Engineer: The target is the omega subunit of DNA-directed RNA polymerase from Bacilli: MLLYPSVDKLLDKIDSRYSLIALSSKRAHELDAGAKPLLDHYKSQKSVGKALEEIAAGVLKIDPKAKDFE

The starting design is an 83-residue minibinder: PDAIDEAIRLGLDLRGLEPLAEDLIAEAKNDPNKLRKFLKHIIIVADVQLGEADEDDHDEIRRIKRARRKLKAALAEVEAAAQ

How does it sit?

Analyst: Every structure and outcome here is a computed prediction, not an experimental measurement. The binder's third helix carries much of the interface, laying Phe38, His41 and Val45 along target Tyr18, Ile21 and Ser25, while its Glu52 hydrogen-bonds to target Ser47. From helix 2, Leu20 and Leu24 lean on target Arg17, and Asp23 forms a salt bridge with it. Helix 1 sets Arg15 against target Val48, and helix 4 pairs Glu60 with target Lys46.

Engineer: With that as the working design, what does Glu27Met do?

Analyst: The model makes this mutant far less likely to bind. Glu27, in helix 2, only grazes target Tyr18, and the mutant has no reliable placement, so contacts don't explain the loss.

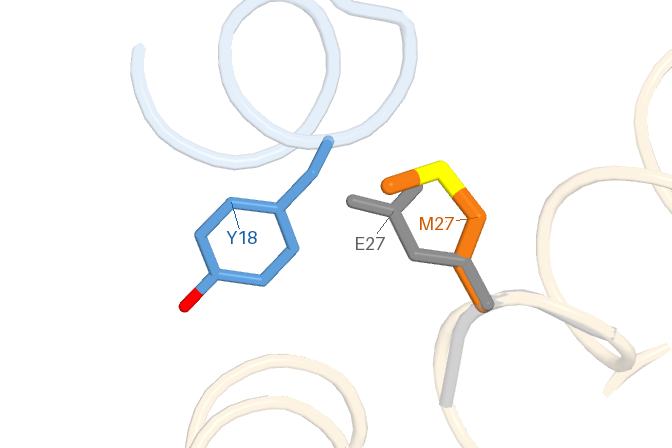
Glu27Met overlaid on the earlier pose, with the old side chain gray, the new one orange and target Tyr18 blue. In every panel, a dashed line is a polar contact in that particular model; the description keeps to bonds found in a majority of the models.

Engineer: What about Val48Ile on the binder?

Analyst: It is about as likely to bind, by the model. This helix 3 valine touches target Asp32 and Val48. Isoleucine keeps the former and trades the latter for target Ala28 and His29, shifting the packing without evident benefit.

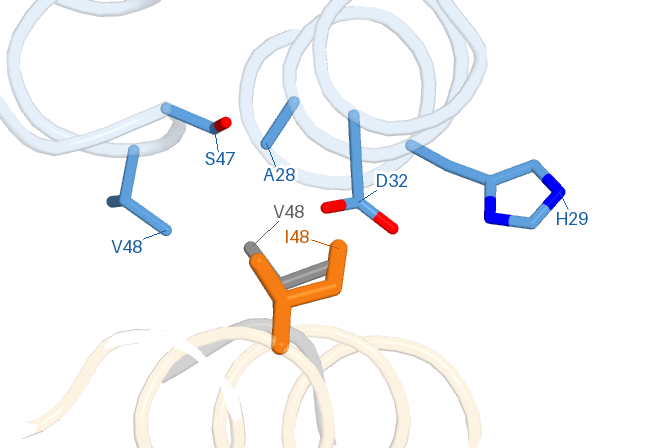
Val48Ile beside target Ala28, His29, Asp32 and Val48.

Engineer: And Ile42Leu/Ile44Ala?

Analyst: The predicted chance of binding holds steady. In helix 3, Leu42 skims target Ile21 as isoleucine does, while Ala44 gives up most of the contact with target Ser25 and His29. Bulk at position 44 seems dispensable.

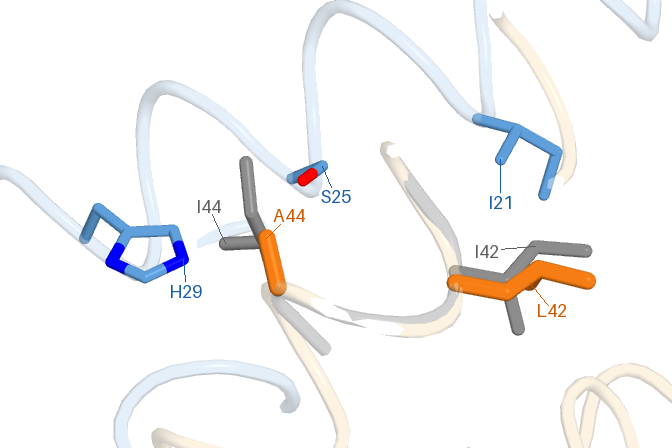
Ile42Leu/Ile44Ala with target Ile21, Ser25 and His29.

Engineer: How does Leu20Tyr/Asp23Glu fare?

Analyst: Binding becomes far less likely in the model, which finds no dependable arrangement. In the working design, Leu20 rests against target Val7 and Arg17, and Asp23 pairs with that arginine. Larger side chains may crowd this patch, but the pair doesn't separate their effects.

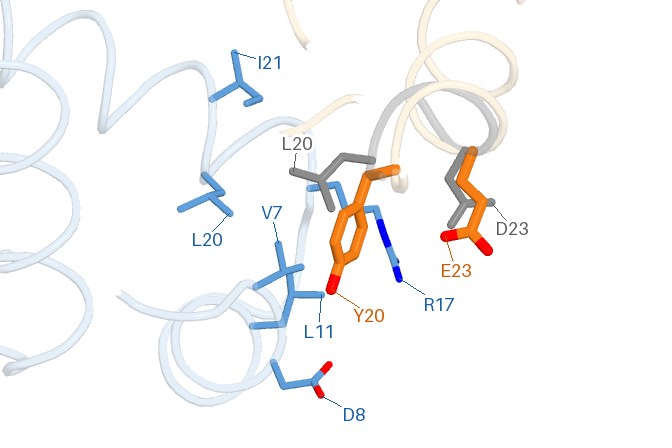
Leu20Tyr/Asp23Glu overlaid on the earlier pose, near target Val7, Leu11 and Arg17.

Engineer: What happens with Phe38Val/His41Arg?

Analyst: The mutant is predicted to be far less likely to bind. Phe38 ordinarily covers target Tyr18 and Ile21, while His41 meets target Tyr18 and Ala22 and hydrogen-bonds to Ser25. Valine may be too short or arginine too long, though there is no trustworthy complex to inspect.

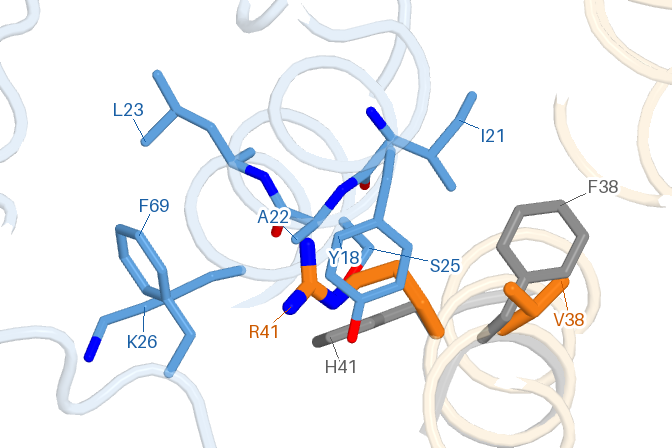
Phe38Val/His41Arg overlaid on the earlier pose, with target Tyr18, Ile21, Ala22 and Ser25.

Engineer: And Phe38Glu/His41Lys?

Analyst: It too is far less likely to bind, by the model, and has no settled position. Both rings give way to charged chains, which are probably costly to bury against target Tyr18, Ile21 and Ala22.

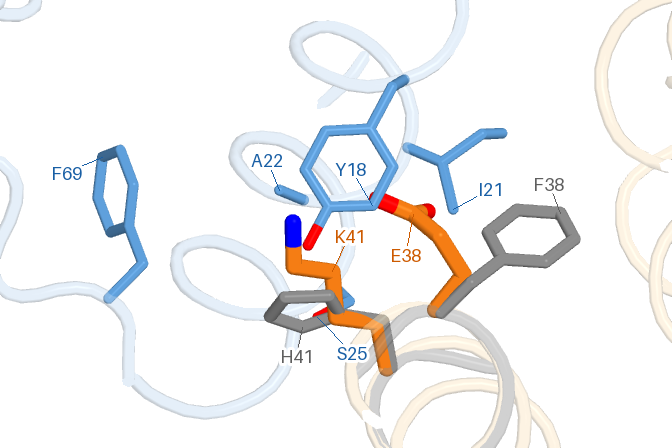
Phe38Glu/His41Lys overlaid on the earlier pose, with target Tyr18, Ile21, Ala22 and Ser25.

Engineer: What about Asp23Val/Phe38Trp?

Analyst: The model finds binding far less likely and cannot place the binder with confidence. Valine cannot form the salt bridge to target Arg17, and tryptophan may be too large beside target Tyr18 and Ile21. Either could be responsible.

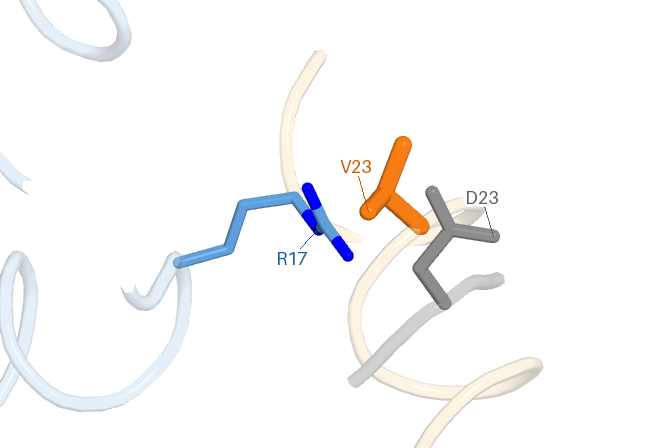
Asp23Val beside target Arg17.

Engineer: What does Glu52Ala do?

Analyst: It leaves the design far less likely to bind, with no clear docking predicted. Glu52 touches target Lys46 and hydrogen-bonds to the backbone and side chain of target Ser47. Alanine cannot make those bonds, which apparently outweigh any repulsion from nearby target Asp32.

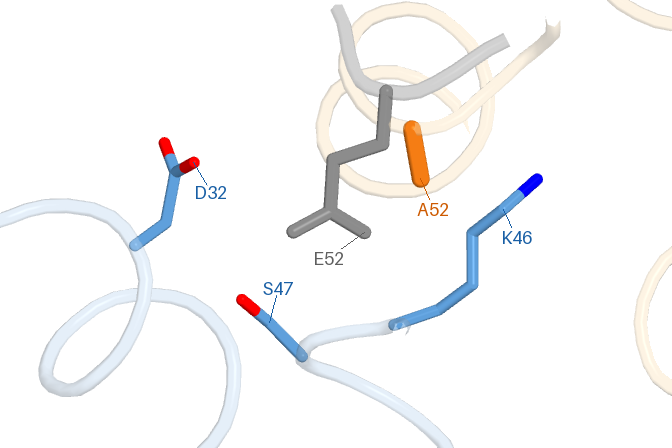
Glu52Ala overlaid on the earlier pose, near target Asp32, Lys46 and Ser47.

Engineer: And Gly16Phe/Lys37Leu?

Analyst: Modelled binding is about as likely as before. Loop position 16 only brushes target Leu3, even with a ring. In helix 3, Leu37 keeps the lysine's contact with target Glu70 but loses target Tyr18.

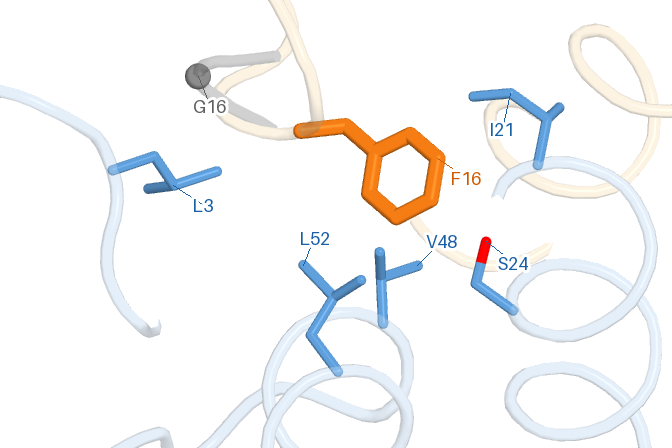
Gly16Phe near target Leu3, Ile21 and Leu52, with the old binder overlaid on the new pose.

Engineer: How about Asp23Tyr?

Analyst: This mutant is far less likely to bind, by the model, and lacks a convincing placement. A bulky neutral ring replaces the charge facing target Arg17, presumably costing the salt bridge.

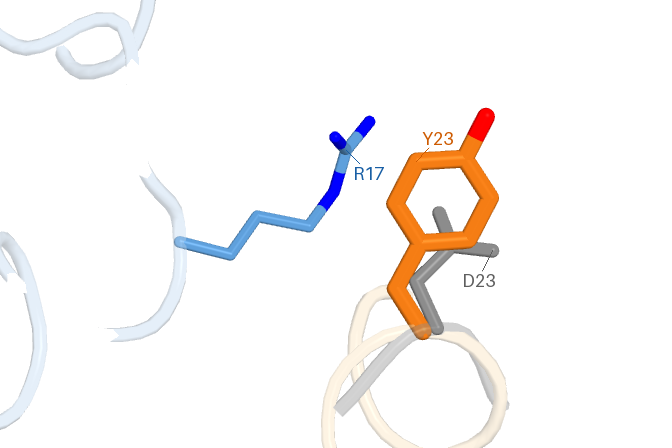
Asp23Tyr overlaid on the earlier pose, beside target Arg17.

Engineer: And Asp23Glu alone?

Analyst: The model rates it less likely to bind. Glutamate keeps the salt bridge but no longer nestles against target Arg17, and binder Leu20 loses target Val7. Length seems to matter as well as charge. The drop is smaller than with Leu20Tyr/Asp23Glu, suggesting that Tyr20 adds harm there.

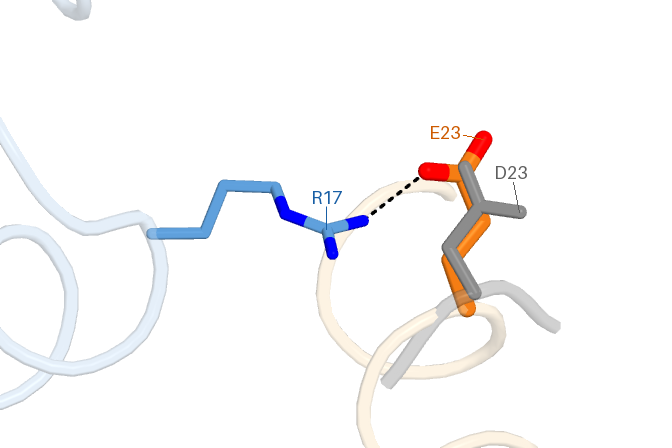
Asp23Glu beside target Arg17, with the old binder overlaid on the new pose.

Engineer: What comes of Arg15Met/Gly51Arg?

Analyst: It is far more likely to bind, by the model, and becomes the working design. Met15 retains target Val48 and adds target Ile21, both suitable partners for a nonpolar chain. In helix 3, where Gly51 has no lasting contact, arginine forms a salt bridge with target Asp32. Both replacements plausibly help, but neither appears alone.

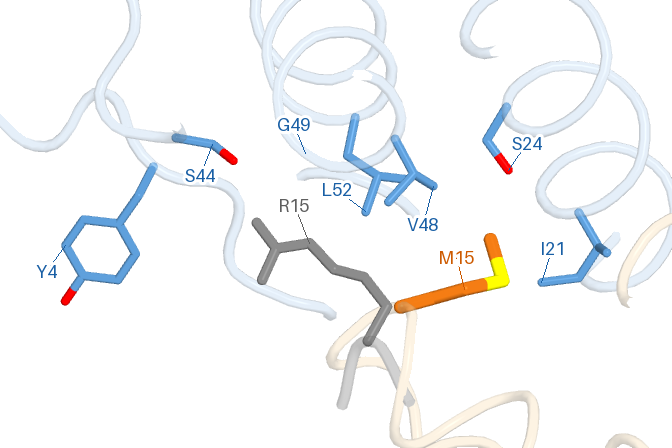
Arg15Met among target Ile21, Ser24, Val48 and Leu52.

Engineer: From there, what does Met15Trp/Val45Leu do?

Analyst: The predicted likelihood of binding hardly moves, so neither is kept. Trp15 holds target Val48 but loses target Ile21, while Leu45 adds target Ser24 to the valine's contacts. The effects could be small or could cancel.

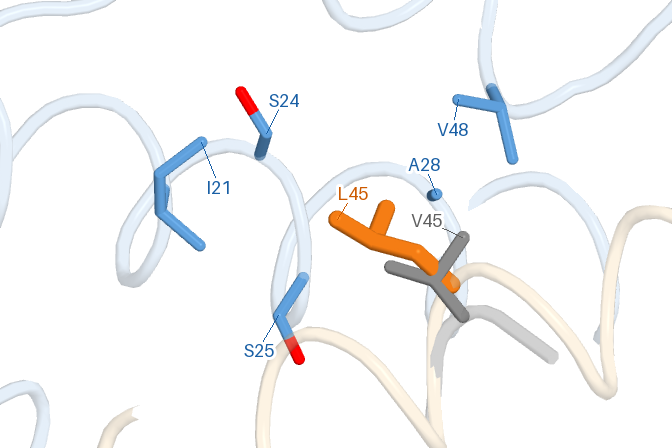
Val45Leu with target Ser24, Ser25 and Val48.

Engineer: And Phe38Leu?

Analyst: Binding is more likely in the model, and the replacement is carried forward. Leucine touches target Tyr18 and Ile21 as phenylalanine does, and binder Leu24 now reaches that tyrosine too. A somewhat smaller hydrophobic side chain may let its neighbours settle closer.

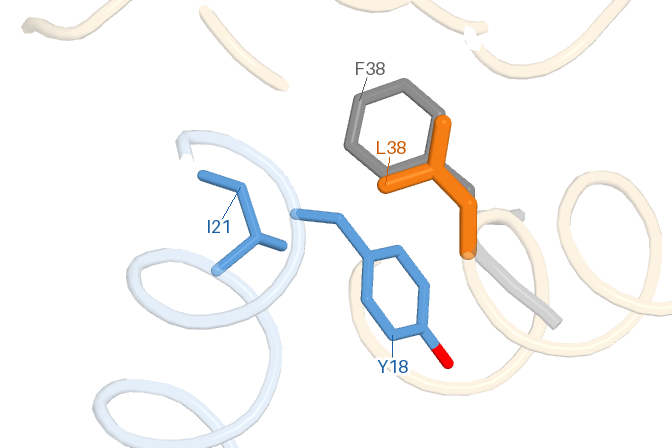
Phe38Leu against target Tyr18 and Ile21.

Engineer: What about Ile42Phe?

Analyst: The model rates this mutant more likely to bind, making it the working design. Phenylalanine rests against target Ile21, which isoleucine scarcely reaches, although binder Leu24 loses its own contact there. The ring may span a gap that the earlier leucine at 42 also leaves open.

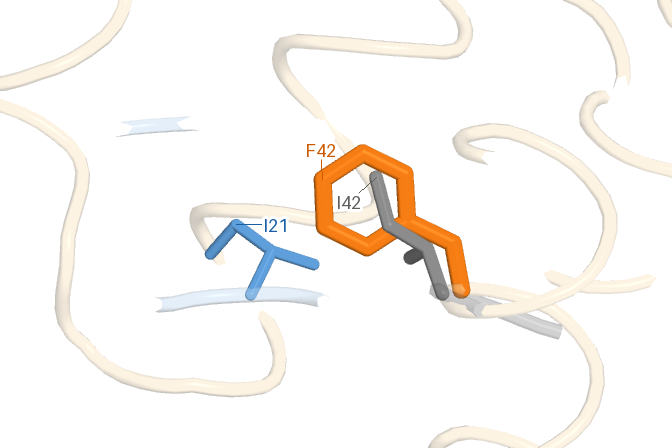
Ile42Phe beside target Ile21.

Engineer: How does Glu18Gln fare?

Analyst: It is no more or less likely to bind, by the model, so Glu18 stays. This helix 2 position still touches target Met1 but loses the hydrogen bond to its backbone, which seems to contribute little.

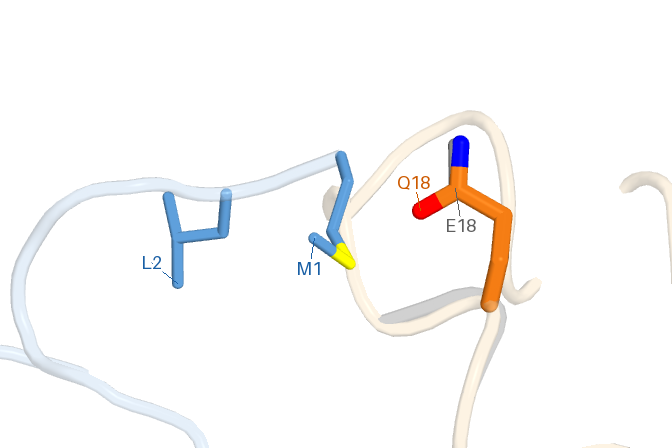
Glu18Gln near target Met1 and Leu2.

Engineer: And His41Glu?

Analyst: Predicted binding becomes less likely, and histidine stays. Glutamate keeps target Ala22 and Ser25, even adding a hydrogen bond to the serine, but loses target Tyr18 and Glu70. The ring's packing may be worth more than that bond.

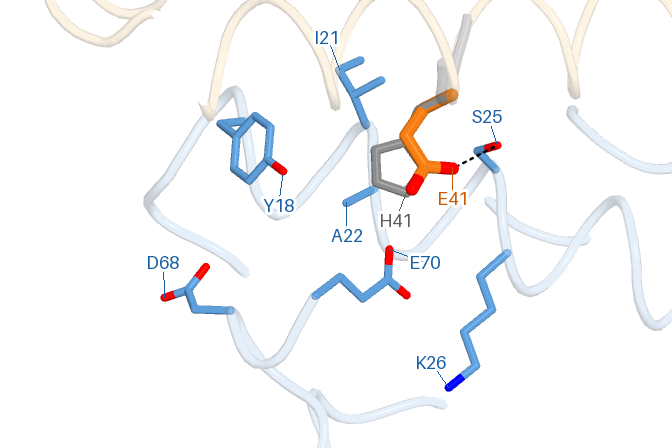
His41Glu among target Tyr18, Ala22, Ser25 and Glu70.

Engineer: Which design ranks highest overall?

Analyst: The one with Arg15Met/Phe38Leu/Ile42Phe/Gly51Arg, which the model finds far more likely to bind than the start: PDAIDEAIRLGLDLMGLEPLAEDLIAEAKNDPNKLRKLLKHFIIVADVQLREADEDDHDEIRRIKRARRKLKAALAEVEAAAQ

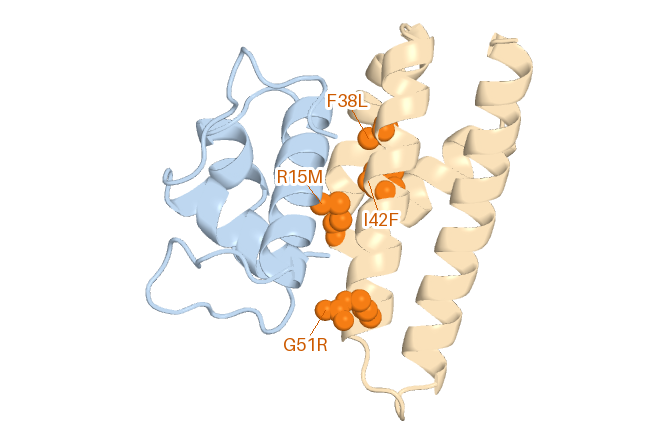
The final complex, with the target pale blue, the binder pale orange and the side chains that differ from the start as orange spheres.

Engineer: What does this target want from a binder?

Analyst: The predictions favor hydrophobic side chains of the right size around target Tyr18, Ile21 and Val48: leucine at binder position 38 and phenylalanine at 42, with histidine alongside at 41. They also favor methionine at 15 together with arginine at 51, the latter facing target Asp32. On the flanks, they prefer binder Leu20 and the short, acidic Asp23 against target Arg17, and binder Glu52 hydrogen-bonding to target Ser47.

Binder positions 16, 18, 37, 44, 45 and 48 appear to tolerate the replacements tried. The predictions argue against lengthening or neutralizing Asp23, trimming Glu52 to alanine, putting glutamate at 41 or charges at both 38 and 41, and, for reasons the contacts leave open, methionine at 27.